Researcher: The target is a Lactobacillus plantarum protein, prophage protein 14: MLGQVVIHSSVRVNGSLPKVMRLASQTTTETARKAGYSQPMISKLSSGAAKLPYENVRTLLDSIPEKYRPRLALEIAHELVGITPPNADGIAFSDNSLQWASYLQDETNEGLKALGEAKDELRSPRTAKSNRDPIAAVNQLLDAQFVIENALIKFCEDFDLSLVLLEKEREKVWKMAHYIN

The starting design is a 94-residue minibinder: GKSQKKFLKLLKRMARAAWNAYNDLVEALRKYRKKKKDGGSSGDSIRDAFSAVLDAAATFFSRRRRLVSALLAFFSSDDDDDDDIEDVVDDYVS

The two are predicted to dock like this:
């Protein structure tokens, strides 16, 4: 898609706000108090009847316990920029960590298979008769990235880990190893 | 405020870089499909086009993942931390 970058000034949060409040055992009244909103405003944000201005993103996230913030933040990121993965909030996905390990294993294996096939294509002399389309590999990588990001959020919630802190610590390791600058 | 304008500017730079990488990937796919459809293209030329798709995909997925990480970090910081985040954005788009 060749077009303008669109950054929204307000976003819906109804995909994940009710879930993060439920996971935190936090009522709409308590969230409203912590966020400086009225309880009806939190209800409207939860239903999608109102949008969250980008200026208020940090305040709303601060009203949610730290371990559940990445789930809400992923939705906000996707709603703001469009290019990042969305939350895996469809009926195909369970709240069960063991099932998320299975989803992750399946998508990682498909990604590895696609990579192996792409390497085979690049190493062999090839005719125009090859039936492989690189969009299949791209689609598998899109699926893998979607599942990996959502699985990391799920595992950090279940194991009481901070995804943000873990990533900061891993970036130090990647810099020391010269993978990034 | 001033911090919010700085955040939006940084977000635009990162999002533009990710969208540009996506557009480059789409163009690489278009070129590969054209060479594949043209029966006179050499096998080396088709392989080079396939490799170009994979290179563009690697750039796109790297920028996409780092955009997620940077946005999560931005959402967790206060106004004084925004200057540190600007250095992260400059590294990302460089």
């Amino acid at each position: 898609m060749l077009g303008q970058v669109v950054i929204h000034s307000s976003v819906r949060v109804n995909g994940s706000l009710p879930k993060v409040m439920r996971l935190a055992s936090q009522t709409t009244t308590e969230t409203a108090r912590k966020a400086g909103y009225s309880q009806p405003m939190i209800s409207k944000l939860s239903s999608g009847a109102a949008k969250l201005p980008y200026e208020n993103v940090r305040t709303l996230l601060d009203s949610i316990p730290e371990k559940y913030r990445p789930r809400l933040a992923l939705e906000i990121a996707h709603e703001l920029v469009g290019i990042t993965p969305p939350n895996a909030d469809g009926i195909a996905f369970s709240d069960n960590s063991l099932q998320w390990a299975s989803y992750l294993q399946d998508e990682t294996n498909e990604g590895l298979k696609a990579l192996g096939e792409a390497k085979d294509e690049l190493r062999s002399p090839r005719t125009a008769k090859s039936n492989r389309d690189p969009i299949a590999a791209v689609n598998q990588l899109l699926d893998a990235q979607f599942v990996i990001e959502n699985a990391l959020i799920k595992f950090c919630e279940d194991f009481d880990l901070s995804l943000v802190l873990l990533e900061k610590e891993r970036e130090k390791v990647w810099k020391m190893a010269h993978y990034i600058n | 405020g001033k911090s919010q304008k700085k955040f939006l500017k940084l977000l635009k730079r990162m999002a533009r870089a990710a969208w540009n990488a996506y557009n480059d990937l789409v163009e690489a796919l278009r070129k590969y499909r054209k060479k594949k459809k043209d029966g006179g293209s050499s096998g080396d030329s088709i392989r080079d086009a396939f490799s170009a798709v994979l290179d563009a995909a690697a750039t796109f997925f790297s920028r996409r993942r780092r955009l997620v990480s940077a946005l999560l970090a931005f959402f967790s910081s206060d106004d004084d931390d925004d200057d540190d985040i600007e250095d992260v954005v400059d590294d990302y788009v460089s």

How does it sit?

Modeller: Its first two helices make most of the contacts. They cover the target's N-terminal loop, a hydrophobic stretch from Ala73 to Ile83, and a patch around Pro134 and Leu142, and salt bridges reach target Arg58, Asp133, Glu149 and Glu167. All structures and binding effects here are computed, not measured.

Researcher: Take binder Asn23 to Asp and Val68 to Leu. Asn23 rests on target Leu2, and Val68 on target Thr84.

Modeller: This design scores above the start and becomes the incumbent. Asp23 only grazes the target's N-terminus, while Leu68 keeps target Thr84 and adds Leu74 and Glu149. The longer side chain may fill that space better, though the two mutations are not separated.

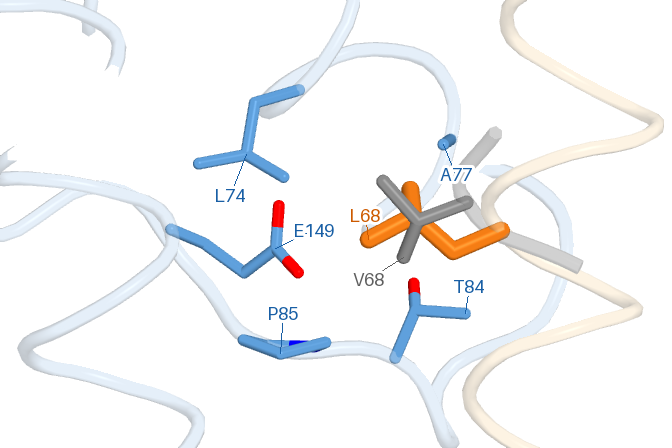
Val68 to Leu near target Leu74, Thr84 and Glu149, with the old side chain gray, the new one orange and target residues blue. Only one of the repeated predictions is pictured each time, with dashes for its possible hydrogen bonds; some don't hold up in repeat predictions, and the text doesn't count them.

Researcher: What about binder Phe60 to Trp and Phe74 to Glu? Phe60 touches target Ile83. Phe74 lies against target Arg58 and hydrogen-bonds to it through the backbone.

Modeller: Predicted affinity is lower, so the incumbent stays. Trp60 adds target Leu142, and Glu74 forms a salt bridge with Arg58. These gains may not repay the loss of an aromatic ring against arginine, or the indole may be too bulky.

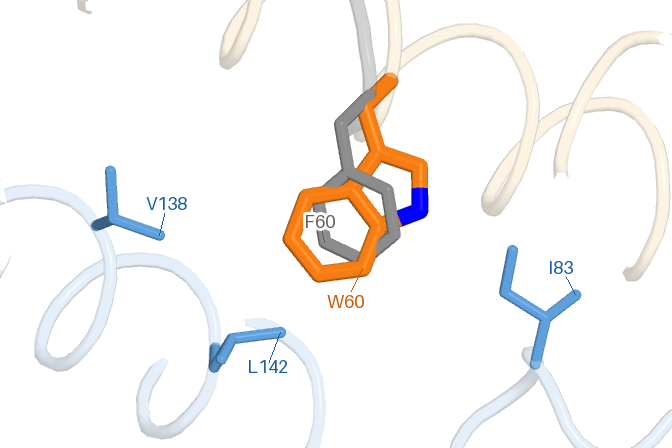
Phe60 to Trp beside target Ile83, Val138 and Leu142.

Researcher: Suppose the binder takes Ala18 to Arg and Arg47 to Gln. Ala18 meets target Ile83, and Arg47 lies along target Leu122 and Pro125.

Modeller: It is far inferior by the score, with no reliable placement on the target. A long, charged arginine plausibly fits badly where a methyl group meets Ile83, but shortening residue 47 could also cost contact.

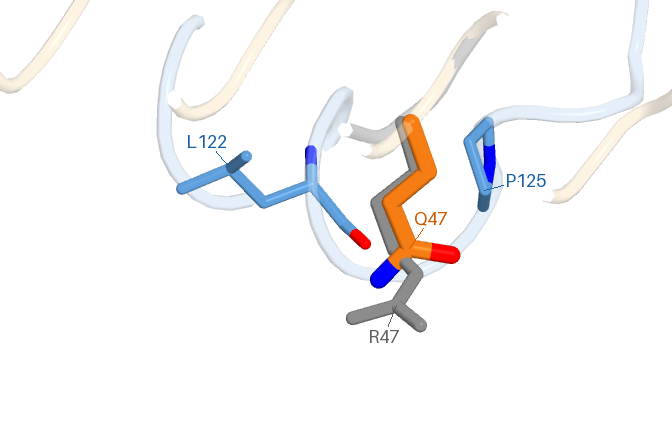
Arg47 to Gln near target Leu122 and Pro125, with the variant laid onto the earlier design's pose.

Researcher: And binder Ala15 to Asn with Leu71 to Phe? Ala15 contacts target Ile7 and Val81, and Leu71 contacts target Ala77 and Val81.

Modeller: Predicted affinity is higher, and both mutations pass into the new incumbent. Asn15 keeps the same neighbours. Phe71 spreads over target Ala73, Ile76, Ala77 and Leu80, taking over some contacts from binder Phe75. A broad ring seems to suit this nonpolar helix face, though Asn15 may contribute too.

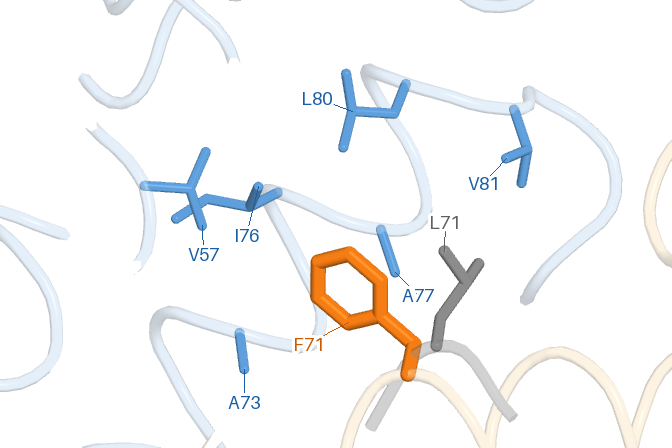
Leu71 to Phe among target Ala73, Ile76, Ala77 and Leu80.

Researcher: Consider binder Val26 to Gln and Arg64 to Asn. Val26 has no stable target contact. Arg64 hydrogen-bonds to target Gln145 and the Ile83 backbone, and lies across Thr84 and Pro85.

Modeller: That scores below the incumbent. Gln26 also makes no lasting contact. Asn64 keeps the bond to target Ile83 but loses Thr84, Pro85 and Gln145, probably because it is too short to span from loop to helix.

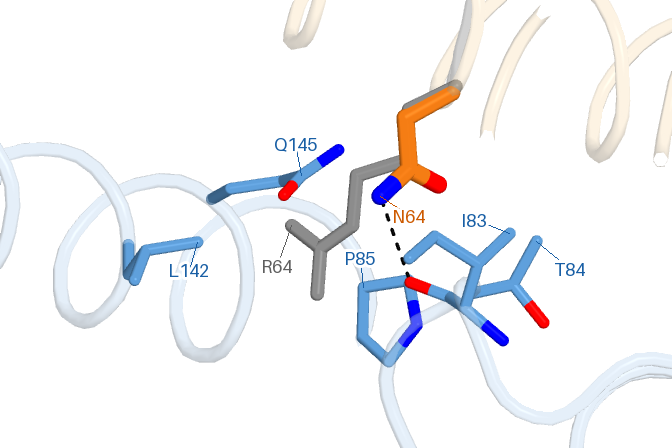
Arg64 to Asn near target Ile83, Thr84, Pro85 and Gln145.

Researcher: How about binder Asn15 to His and Phe74 to Leu? Asn15 sits against target Ile7 and Val81, and Phe74 against target Arg58.

Modeller: The design scores far below the incumbent, and its binding position is uncertain. Histidine could crowd a site that accommodates alanine and asparagine, while leucine gives up the flat ring beside Arg58. Either might be responsible.

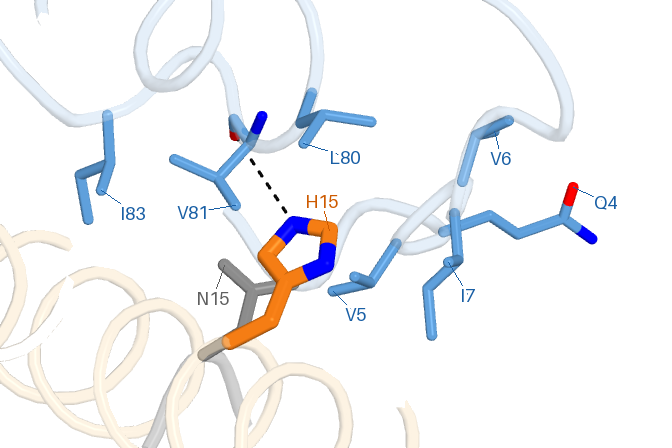
Asn15 to His near target Val5, Ile7 and Val81.

Researcher: Take binder Gln4 to Phe and Leu67 to Tyr. Gln4's backbone hydrogen-bonds to target Tyr54, and Leu67 nestles against target Val81 and Thr84.

Modeller: Predicted affinity is much lower, and no dependable complex emerges. Tyrosine may be too large for the space beside Val81, and phenylalanine removes a polar side chain at the edge of the interface, but there are no contacts to check these ideas against.

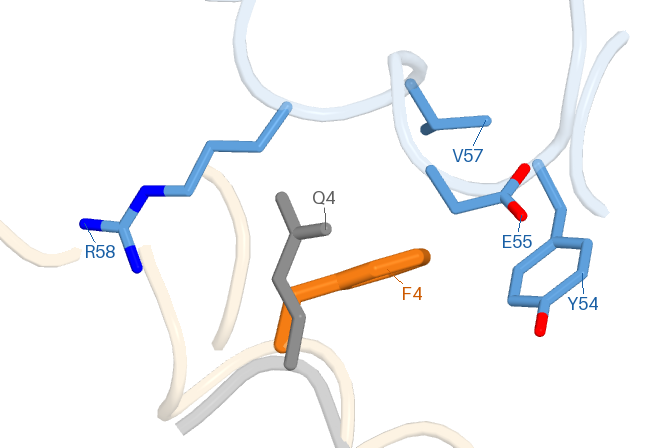
Gln4 to Phe near target Tyr54, Glu55 and Arg58.

Researcher: What of binder Trp19 to Met and Ser42 to Tyr? Trp19 touches target Gln4 and Ile83 and hydrogen-bonds to the backbone of target Gln4 and Val81. Ser42, in a loop, brushes target Arg126.

Modeller: By the score it is far inferior. Tyr42 still only skims Arg126, and Met19 touches just target Gly3. The likely cost is losing the indole, whose broad face and hydrogen-bonding NH link two target loops in a way methionine cannot.

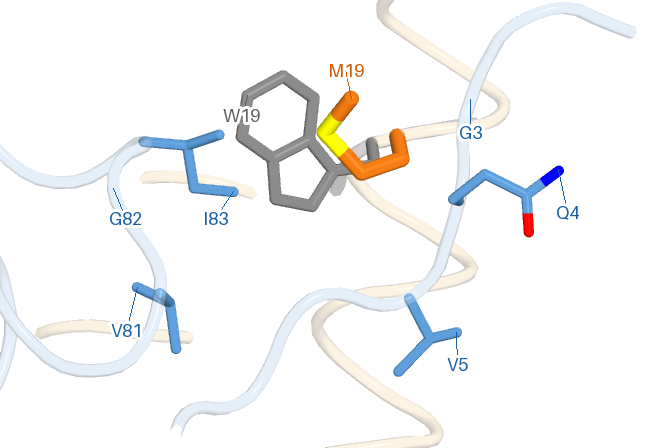
Trp19 to Met near target Gly3, Gln4, Val81 and Ile83.

Researcher: Consider binder Leu11 to Val and Arg65 to Gln. Leu11 contacts target Ile7 and Val81, and Arg65 forms salt bridges with target Glu149 and Glu167.

Modeller: This falls far below the incumbent in score. Val11 no longer reaches Val81, and Gln65 makes only glancing contact with target Gln145 and Glu149. Losing the positive charge beside the glutamates probably hurts, as may the thinner hydrophobic packing.

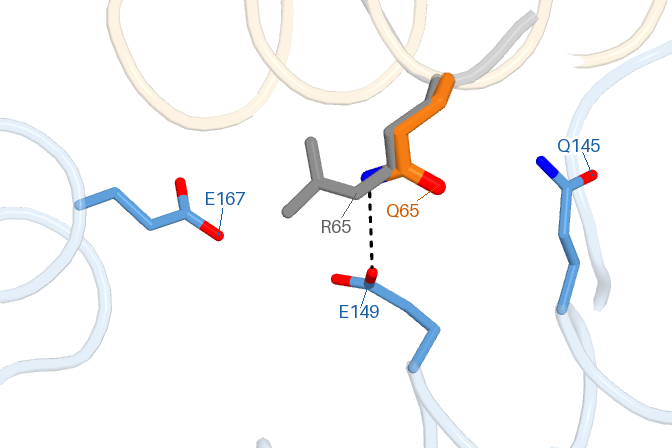
Arg65 to Gln near target Gln145, Glu149 and Glu167.

Researcher: And binder Arg33 to His with Lys36 to Glu? Arg33 pairs with target Asp133. Lys36 touches target Ser130 and Asn131, hydrogen-bonding to the Ser130 backbone.

Modeller: Predicted affinity is essentially unchanged, and the incumbent stays. His33 hydrogen-bonds to Asp133, and Glu36 still touches Ser130. This target loop appears tolerant, perhaps because water competes for polar contacts at the rim.

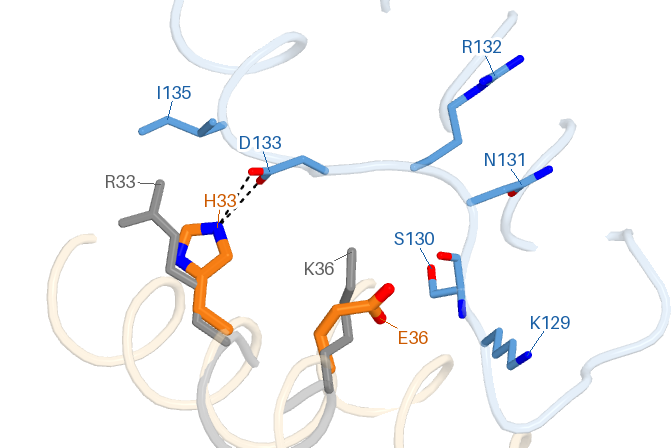
Lys36 to Glu and Arg33 to His beside target Ser130, Asn131 and Asp133.

Researcher: Suppose the binder combines Asn15 to His, Leu54 to Lys, Leu67 to Tyr and Phe71 to Met. On the target, Asn15 meets Ile7 and Val81, Leu54 grazes Ala118 and Leu122, Leu67 meets Val81 and Thr84, and Phe71 covers Ala73, Ile76, Ala77 and Leu80.

Modeller: It scores far lower and cannot be placed with confidence. His15 and Tyr67 each recur from a design that fared similarly, which is consistent with crowding around target Val81. The added charge at 54 and the lost ring at 71 could matter too.

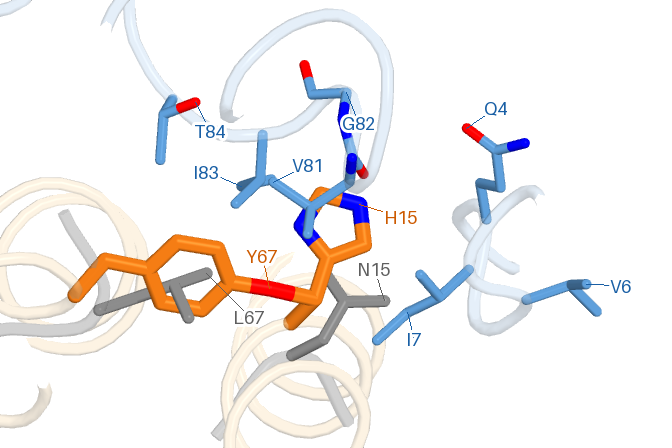
Asn15 to His and Leu67 to Tyr near target Ile7, Val81 and Thr84, with the variant laid onto the earlier design's pose.

Researcher: What about binder Phe61 to Leu and Phe74 to Leu? Phe61 rests on target Leu141 and Leu142, and Phe74 on target Arg58.

Modeller: Predicted affinity drops sharply. Leu61 keeps both neighbours and adds a backbone hydrogen bond to target Gln145, but Leu74 hardly reaches target Val57 and Arg58. Every design replacing Phe74 has scored lower, suggesting the ring matters, although each carries another mutation.

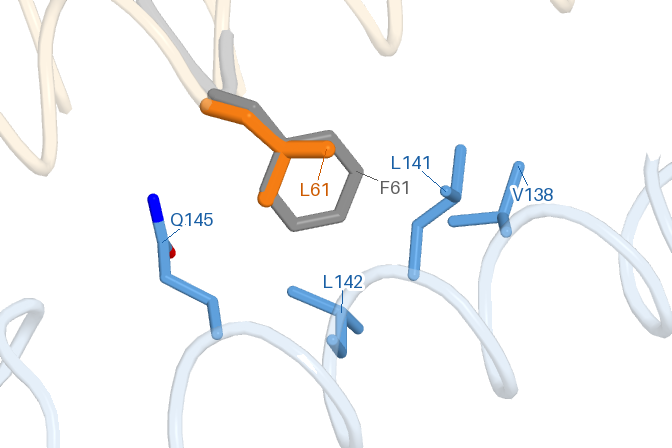
Phe61 to Leu beside target Leu141, Leu142 and Gln145.

Researcher: Take binder Gln4 to Lys and Arg33 to Pro. Gln4 has its backbone bond to target Tyr54, and Arg33 its salt bridge to target Asp133.

Modeller: The design is far inferior by the score. Lys4 bonds to the backbone of target Glu55 instead, and Pro33 has no persistent contact. Since the His33 design held level without the salt bridge, proline may be distorting the first helix, though Lys4 could share the cost.

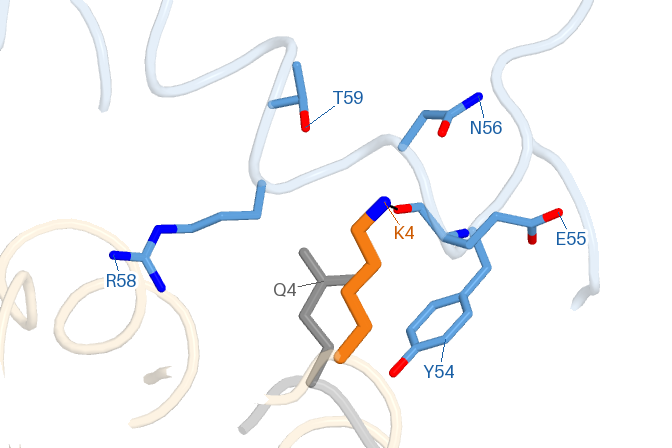
Gln4 to Lys near target Tyr54, Glu55 and Arg58.

Researcher: How about binder Leu67 to Ala and Asp78 to Ser? Leu67 contacts target Val81 and Thr84, while Asp78 sits in a loop near the like-charged target Asp62.

Modeller: It scores far below the incumbent, without a trustworthy binding arrangement. Serine should ease the repulsion, so suspicion falls on a cavity left by alanine. Together with the tyrosine designs, this hints that position 67 needs a medium-sized hydrophobic residue.

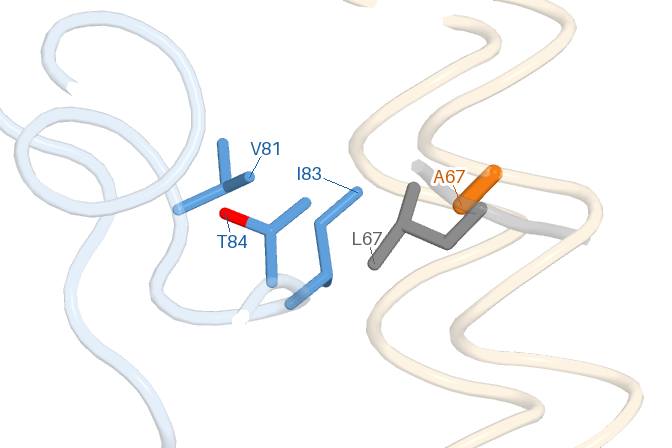
Leu67 to Ala near target Val81, Ile83 and Thr84.

Researcher: Consider binder Arg16 to Gln, Leu29 to Met, Ala73 to Leu and Asp91 to Asn. Arg16 has no consistent contact in the incumbent, Leu29 touches target Pro134 and Ile135, Ala73 grazes target Val164, and Asp91 grazes target Asn181.

Modeller: This is superior by the score and becomes the incumbent. Gln16 hydrogen-bonds to the backbone of target Gly3 and Val5, Met29 keeps Ile135, Leu73 reaches Lys168, and Asn91 stays clear. Binder Asp78 gains a salt bridge to target Arg69, while binder Arg33 loses its own. Glutamine's amide may help secure the N-terminal loop, but no mutation can be credited alone.

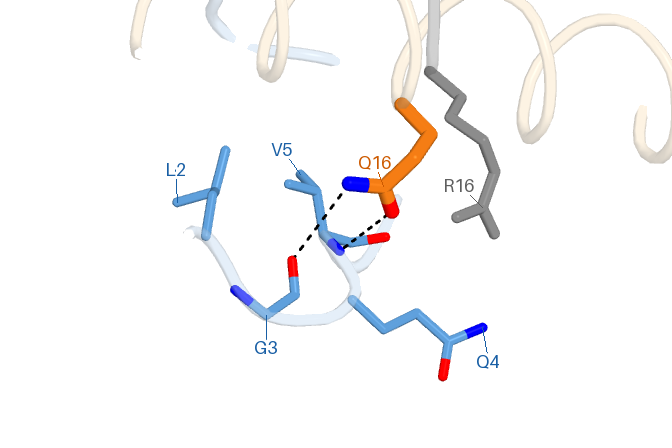
Arg16 to Gln beside target Gly3, Gln4 and Val5.

Researcher: Which design is best overall?

Modeller: That one, which scores far above the start and has a confidently predicted interface. It carries Asn15, Gln16, Asp23, Met29, Leu68, Phe71, Leu73 and Asn91: GKSQKKFLKLLKRMNQAAWNAYDDLVEAMRKYRKKKKDGGSSGDSIRDAFSAVLDAAATFFSRRRRLLSAFLLFFSSDDDDDDDIEDVVDNYVS

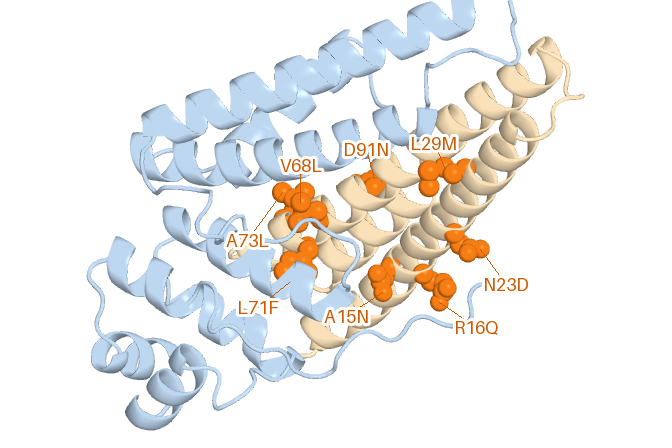
The final complex, with the target pale blue, the binder pale orange and side chains that differ from the start as orange spheres.

Researcher: What does this target want from a binder?

Modeller: Mutations came in groups, so single positions are inferences. The predictions favor close hydrophobic cover from target Leu74 to Thr84, using leucines at binder positions 11, 67 and 68, phenylalanine at 71, and compact residues at 15 and 18. They favor binder Trp19 and Gln16 for hydrogen bonds to the target's loop backbones, and Phe74 beside target Arg58. Long arginines suit binder positions 64 and 65, the first reaching target Gln145 and the second pairing with Glu149 and Glu167. The contacts from binder positions 33 and 36 look more forgiving. The predictions argue against bulky additions near target Val81 and Ile83, shortening these central side chains, and proline within the binder's first helix.